# A helical minibinder for methylated-DNA--protein-cysteine methyltransferase

The target is the methylated-DNA--protein-cysteine methyltransferase of a Woeseiaceae bacterium.

Target sequence: MKKNSITHYCYLDSPLGKLMLAGDKDFLKLIEFLDQKKEKKPEKNWIYSASRFKHENDELIRYFEGELKNFSVKCHITGTAFQTKVLNELKTIPYGKTMSYSDVADRIGHPKAYRAVGSANGKNRLPIIFPCHRVISNNGELGGFSGGLSIKRKLLELELKHA

Starting binder sequence: SEIIELLIEFTEDAIEYVKKHGDGDEDDKEFISDLKGYLGDLEDNKDSDNESDIADFLLIILDAIEDYFQ

In silico complex, binder last:
Amino acid sequence: MKKNSITHYCYLDSPLGKLMLAGDKDFLKLIEFLDQKKEKKPEKNWIYSASRFKHENDELIRYFEGELKNFSVKCHITGTAFQTKVLNELKTIPYGKTMSYSDVADRIGHPKAYRAVGSANGKNRLPIIFPCHRVISNNGELGGFSGGLSIKRKLLELELKHA
Amino acid sequence: SEIIELLIEFTEDAIEYVKKHGDGDEDDKEFISDLKGYLGDLEDNKDSDNESDIADFLLIILDAIEDYFQ
């Protein structure tokens, strides 16, 4: 049985469109970009609660305004040891900076597994907070992003503007 | 190396297994995407006999399989 049980959700309007936030009483577990693809609906047993996510929403609002560069939100990620190592390394990439997939692979001690890094980066369920948008290809191309390349570009532009 | 080639074959077989026997849900799509990434890294190192690289590939693949089938 996986430990990643979601019980609560809410929505946040953002410059990138509508976001859905979801988690349990203690941890944020999911951020979805609803306007970029087929709208994902909460499960029937999830409880709507804006108040549960007040801290997360306050920080995200400040992030989008360029006022917050480091999050303090309590998060829970799931995945293999390798995938978790990738996601935790993303948090070391400074606001307004980028790193290549190969650089991340090097830093986590798996220098030959850069496509595996890309895969772990692309299945990140907590974008923005785990900044998968800051990882790009060696040639400067954006690579992939779960919310689509338009959102990835907008996140990078936002950070460059306020760096 | 023969070991990398066996890992390639195993990974390809795992992808086909999930396509044939899975429900096609998001978990299946993500697992197939992971395996395809691993396959690309393996193919780039097909001729390698480096034990550390081989161990890395094996552990990454085995952890992903364990996570998917648990």
């Amino acid at each position: 049985m996986k430990k990643n049980s979601i019980t609560h959700y809410c929505y946040l309007d953002s410059p990138l469109g509508k976001l859905m936030l979801a988690g349990d009483k203690d941890f944020l577990k999911l951020i979805e970009f609803l306007d970029q693809k087929k709208e994902k609906k909460p499960e029937k047993n999830w409880i709507y609660s804006a108040s549960r996510f007040k801290h997360e929403n306050d920080e995200l609002i400040r992030y989008f305004e360029g006022e917050l560069k480091n999050f303090s939100v309590k998060c829970h990620i799931t995945g293999t040891a390798f995938q978790t190592k990738v996601l935790n390394e993303l948090k070391t990439i400074p606001y307004g900076k980028t790193m290549s997939y190969s650089d991340v692979a090097d830093r986590i001690g798996h220098p030959k597994a850069y496509r595996a890094v890309g895969s772990a980066n692309g299945k990140n369920r907590l974008p923005i907070i785990f900044p998968c948008h800051r990882v790009i290809s060696n040639n400067g191309e954006l690579g992939g992003f779960s919310g689509g390349l338009s959102i990835k570009r907008k996140l990078l532009e936002l950070e460059l503007k306020h760096a | 190396s023969e070991i990398i080639e066996l890992l390639i074959e195993f990974t390809e077989d795992a992808i086909e297994y999930v396509k044939k026997h899975g429900d096609g849900d998001e978990d299946d799509k993500e697992f197939i995407s992971d395996l395809k990434g691993y396959l690309g890294d393996l193919e780039d190192n097909k001729d390698s006999d480096n034990e550390s690289d081989i161990a890395d590939f094996l552990l990454i693949i085995l952890d992903a399989i364990e996570d998917y089938f648990q």

Every structure and binding outcome described here is a computational prediction, not a measurement.

## Helix 2 beside target K123 and R115

The first variant carries E30Y in helix 2 of the binder, and computed binding is essentially unchanged. The glutamate rests against target K123 and forms a salt bridge with target R125, whereas the tyrosine keeps only the K123 contact. The salt bridge therefore seems dispensable, and the starting design remains the parent sequence.

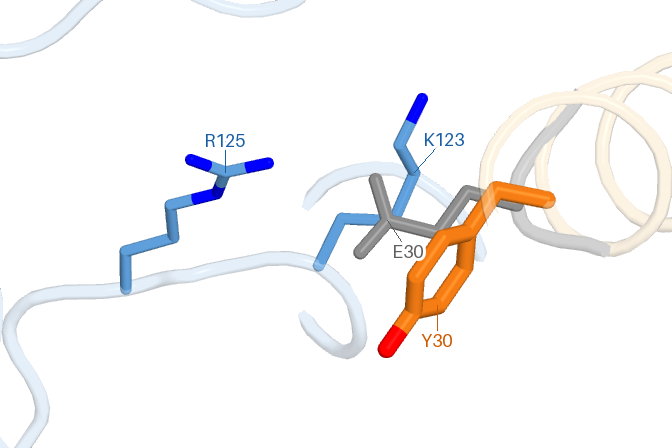
E30Y beside target K123 and R125, with the old side chain in gray, the new one in orange and the target residues in blue. These views use one predicted model apiece and draw its polar contacts as dashes; only those that persist from model to model count as bonds in the text.

D41N, further along helix 2, is predicted to weaken binding greatly and is discarded. Binder D41 lies against target A113 and R115, forms a salt bridge with R115, and hydrogen bonds to the backbone of R115 and A116. Asparagine is nearly the same size, yet the variant has no reliable placement on the target. A likely reason is that the amide removes the charge and replaces one hydrogen bond acceptor with a donor, which is a poor partner for backbone NH groups.

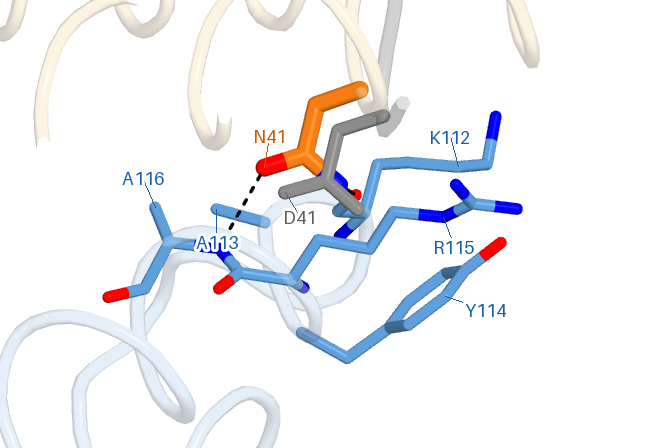
D41N with target residues K112 through A116.

With D41L, computed binding again falls steeply, and the aspartate stays. Leucine is branched like aspartate but can supply neither the salt bridge nor the backbone hydrogen bonds, and no trustworthy pose emerges. Hydrophobic contact with target A113 and R115 appears unable to stand in for the polar interactions.

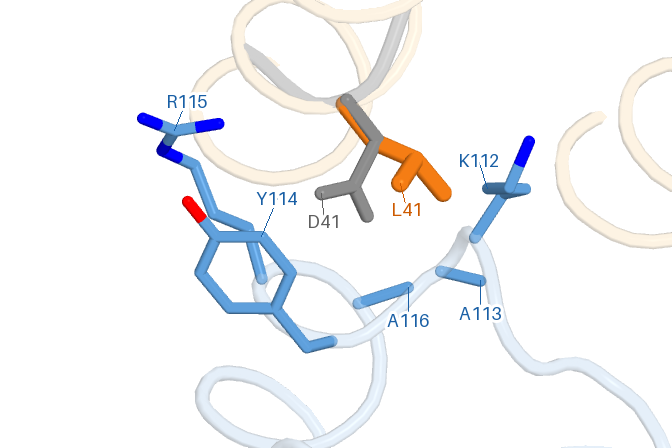
D41L laid onto the parent's pose, next to target K112 through A116.

## Helix 3 at target T80, A81 and F82

D63E, in helix 3, is predicted to strengthen binding. The aspartate touches target T80, and the glutamate keeps that contact while adding a hydrogen bond to the backbone of target F82. The extra methylene probably lets the carboxylate reach the start of a target helix, where exposed NH groups favor a negative partner. This variant becomes the parent sequence.

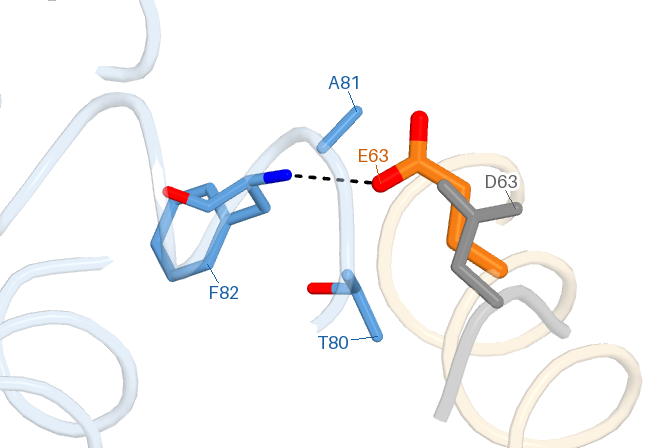
D63E with target T80, A81 and F82.

## Helix 2 along the target helix from Y114 to K123

G37N raises computed binding and joins D63E in the parent sequence. The glycine, in helix 2, only grazes target R115 and A116, while the asparagine sits against R115 and S119. A small polar side chain seems to fill unused space between these polar neighbors. Replacing a flexible glycine may also steady the binder's helix.

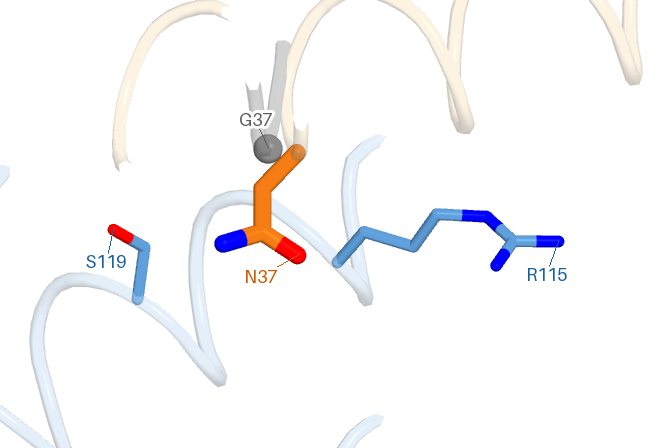
G37N with target R115 and S119.

At the next position, Y38R is predicted to weaken binding severely and is not kept. The tyrosine lies against target A116, but the arginine makes only glancing contact with target F82, A116 and S119. A flexible, charged side chain is plausibly a poor replacement for a ring that covers an alanine methyl group.

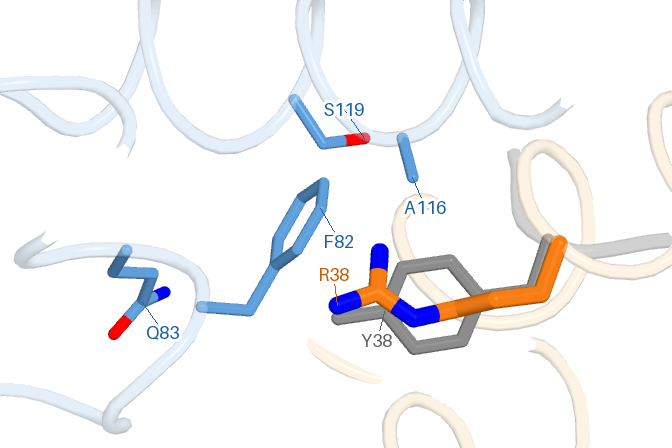
Y38R with target F82, Q83, A116 and S119.

Computed binding goes down with D34W, so the parent sequence stands. Binder D34 hydrogen bonds to target S119 and forms a salt bridge with K123, against which it also rests. The tryptophan instead contacts target F82 and A116 and hydrogen bonds to the A116 backbone.

The change spreads across the interface. Binder E30 gains a salt bridge with target R125, binder I60 a contact with target H110, and binder D67 a hydrogen bond to the backbone of target A81. Meanwhile binder Y38 loses target A116, binder E63 loses target T80, and binder D56 no longer hydrogen bonds to target H110. The bulky indole may force an adjustment that costs more than it returns.

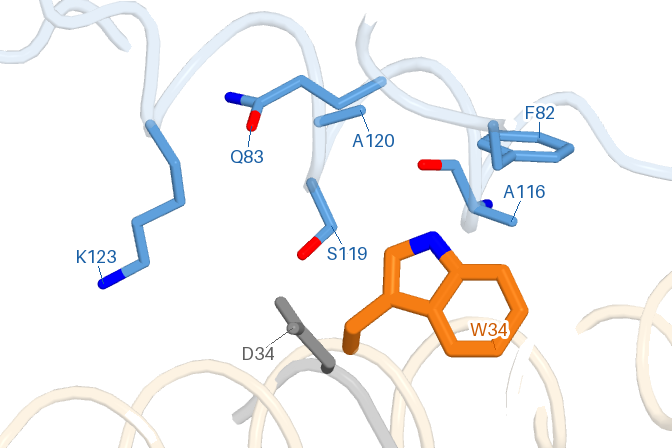
D34W with target F82, Q83, A116, S119, A120 and K123.

D44Y brings a large drop in computed binding and is set aside. The binder's aspartate hydrogen bonds to target Y114 and pairs with the charge of target R115, while the tyrosine finds no lasting contact. This suggests that the site rewards a compact acid, and that target R115 benefits from having binder D44 nearby as well as D41.

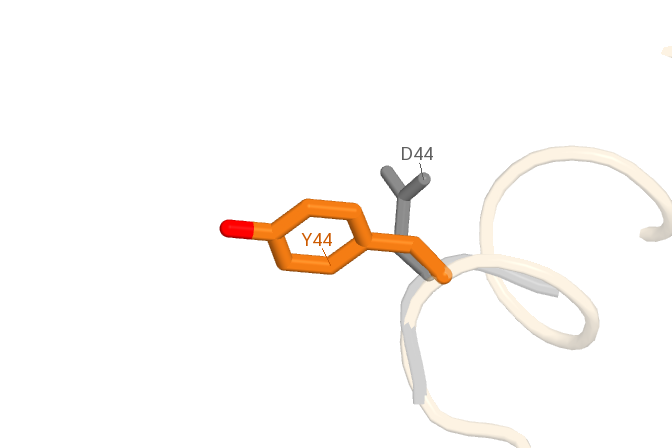
D44Y, with the parent binder laid onto the variant's pose.

D41G is predicted to weaken binding sharply and is not carried forward. Glycine only brushes target R115, giving up the aspartate's salt bridge, its backbone hydrogen bonds and its contact with target A113. Since removing the side chain is damaging too, crowding alone is unlikely to explain the results with asparagine and leucine.

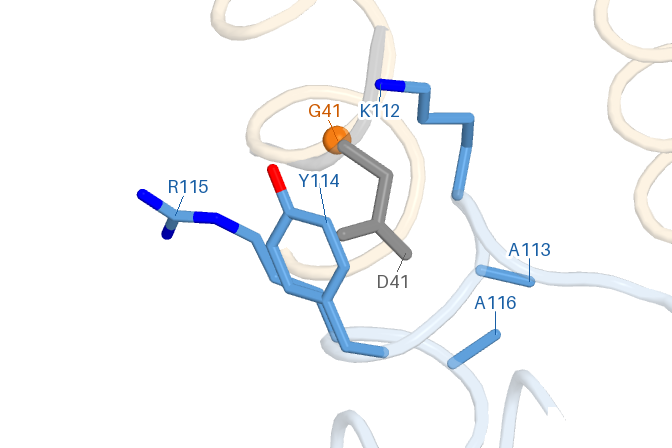
D41G with target K112 through A116.

D34N leaves computed binding about where it was. The asparagine preserves the hydrogen bond to target S119 but loses the contact and salt bridge with target K123. New hydrogen bonds, from binder S33 to target K123 and from binder N37 to target S119, may compensate. The same exchange of acid for amide that is so costly at binder position 41 is thus tolerated at 34, although the parent sequence keeps D34.

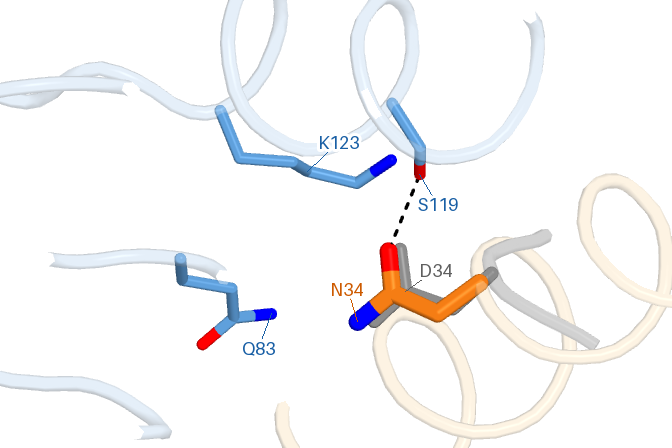
D34N with target Q83, S119 and K123.

E30D makes no appreciable difference to predicted binding, and E30 is retained. The glutamate leans on target K123, whereas the aspartate hydrogen bonds to that residue through its own backbone. Together with E30Y, this suggests that the side chain at binder position 30 matters little.

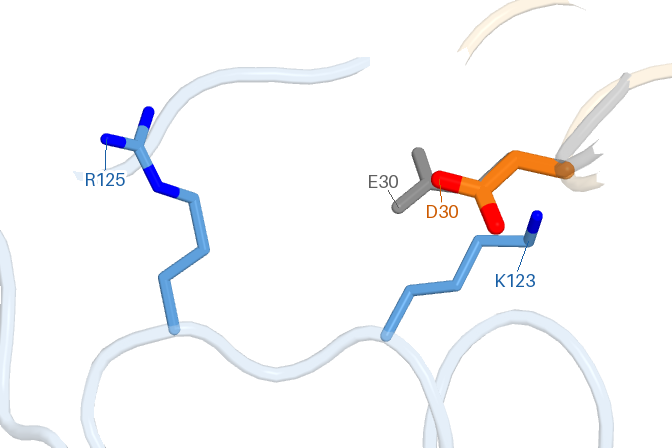
E30D with target K123 and R125.

## Helix 3 by the target loops at H110 and T80

With D56Q in helix 3, computed binding holds about level and the parent sequence is unchanged. The aspartate both touches and hydrogen bonds to target H110. The glutamine still touches H110 but directs its hydrogen bond to the backbone of target G109. The exchange appears even, which implies that a negative charge is not required here.

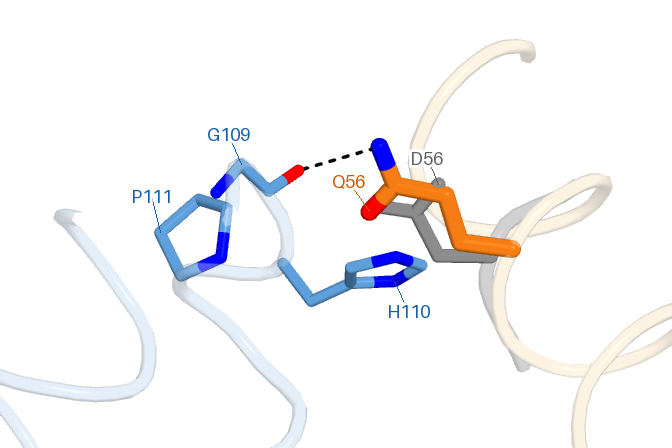
D56Q with target G109, H110 and P111.

E63Y is predicted to weaken binding by a wide margin, so the glutamate stays. In the current parent, binder E63 contacts target T80 and A81 and hydrogen bonds to the backbone of A81 and F82. Tyrosine keeps the surface contacts but loses the hydrogen bonds. Read alongside D63E, this points to a need for a carboxylate with enough reach to meet the target backbone.

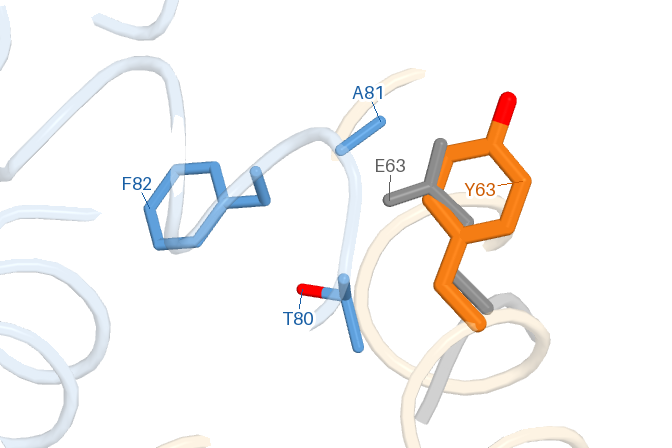
E63Y with target T80, A81 and F82.

## Both helices around target A116 and H110

Y38F sends computed binding far down and is dropped. The parent's tyrosine rests on target A116, but with phenylalanine the binder cannot be placed with confidence. Only the hydroxyl is removed, and no hydrogen bond is seen for it, so the contacts do not explain the loss. The result does indicate that an aromatic ring alone is insufficient, which qualifies the simple reading of Y38R.

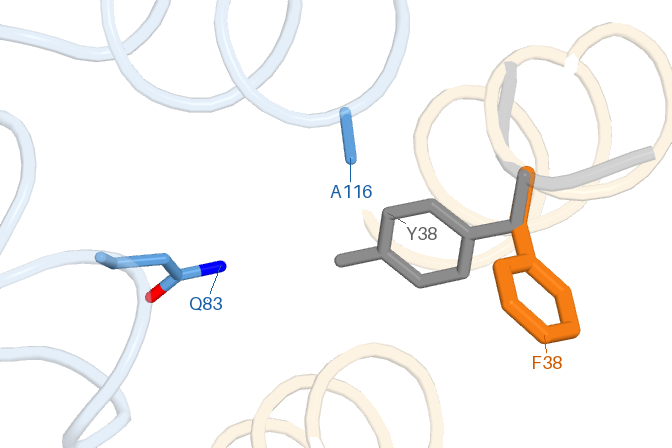
Y38F laid onto the parent's pose, next to target Q83 and A116.

I60S, in helix 3, is predicted to weaken binding drastically, and the isoleucine is kept. Binder I60 fits against target F82 and A116, while the serine variant has no dependable pose. Those target side chains form a hydrophobic patch that a small, polar residue probably cannot cover.

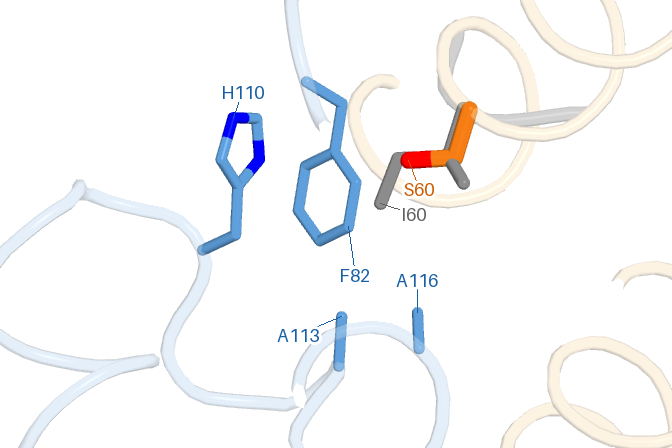
I60S laid onto the parent's pose, next to target F82, H110, A113 and A116.

Computed binding falls heavily with D41S, which is also left behind. The aspartate's network with target A113, R115 and A116 gives way to an uncertain placement of the binder. Serine can form hydrogen bonds, but its short, neutral side chain apparently cannot do the work of a carboxylate.

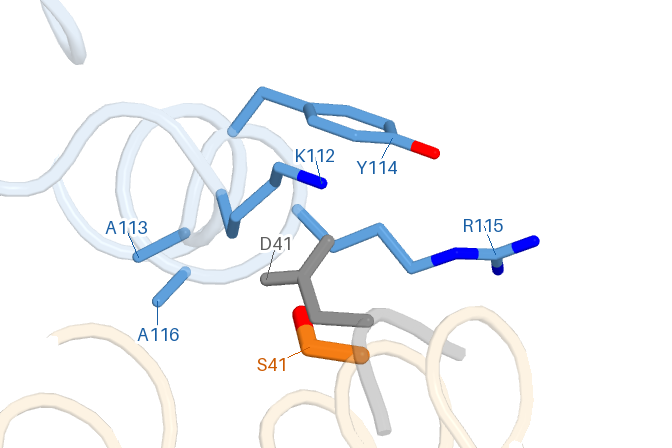
D41S with target K112 through A116.

D41K is predicted to weaken binding greatly, and the parent sequence again keeps D41. The binder adopts a different pose, in which the lysine has no stable partner on the target. In the original pose its positive charge would face target R115 and nearby backbone NH groups, a likely mismatch. The feature common to every replacement tried here is the loss of the carboxylate.

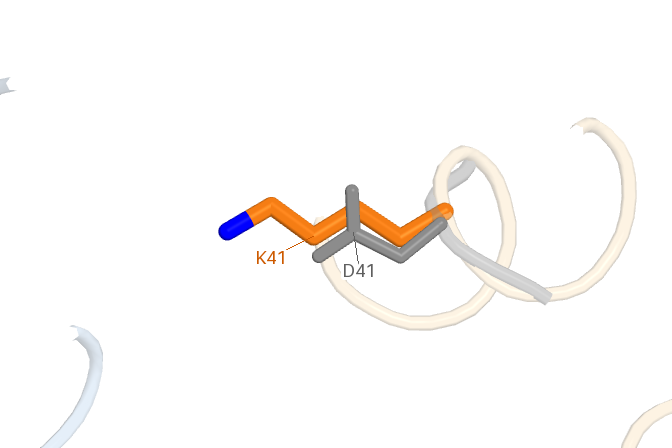
D41K, with the parent binder laid onto the variant's pose.

With D56S, computed binding goes up and the mutation enters the parent sequence. Serine keeps both the contact and the hydrogen bond that aspartate makes with target H110, and binder I60 now touches H110 as well. The smaller side chain may let helix 3 settle closer to the target loop. Loss of charge alone is a less likely explanation, because the neutral glutamine brings no gain.

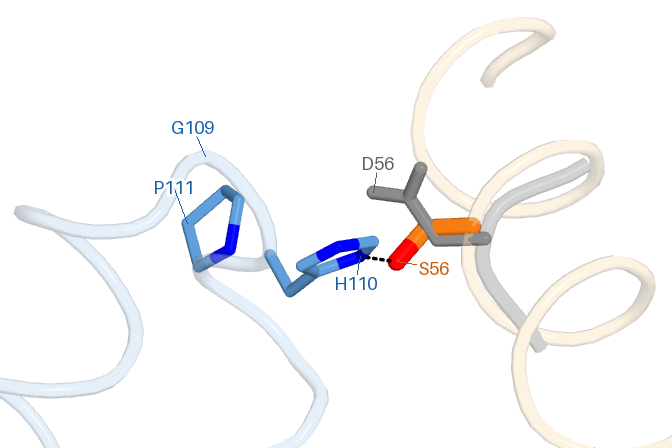
D56S with target G109, H110 and P111.

## The interface as a whole

The best design is G37N/D56S/D63E. Its computed binding is far stronger than that of the starting design, and its interface is predicted with confidence.

Final binder sequence: SEIIELLIEFTEDAIEYVKKHGDGDEDDKEFISDLKNYLGDLEDNKDSDNESDIASFLLIILEAIEDYFQ

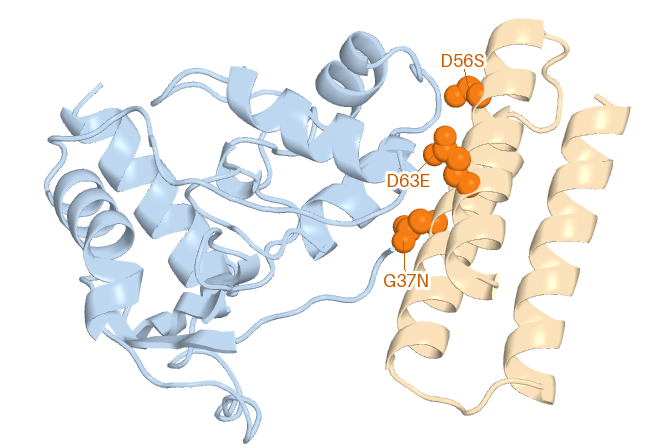
The final complex, with the target in pale blue, the binder in pale orange and the side chains of G37N/D56S/D63E as orange spheres.

On binder helix 2, the predictions favor aspartate at position 41, where it meets the backbone of target R115 and A116, and another at position 44, beside target Y114 and R115. They favor tyrosine at binder position 38 over both phenylalanine and arginine, and asparagine over glycine at 37. Binder position 34 suits a small polar residue, charged or neutral, that can hydrogen bond to target S119, while position 30 tolerates each side chain tried.

On helix 3, they favor a hydrophobic isoleucine at position 60 against target F82 and A116, a small serine at 56 beside target H110, and a glutamate at 63 long enough to reach the backbone of target F82. The changes to avoid, as modelled, are removing the carboxylate at 41, altering the tyrosine at 38, making 60 small and polar, and putting bulky aromatic rings in place of the hydrogen bonding side chains at 34, 44 or 63.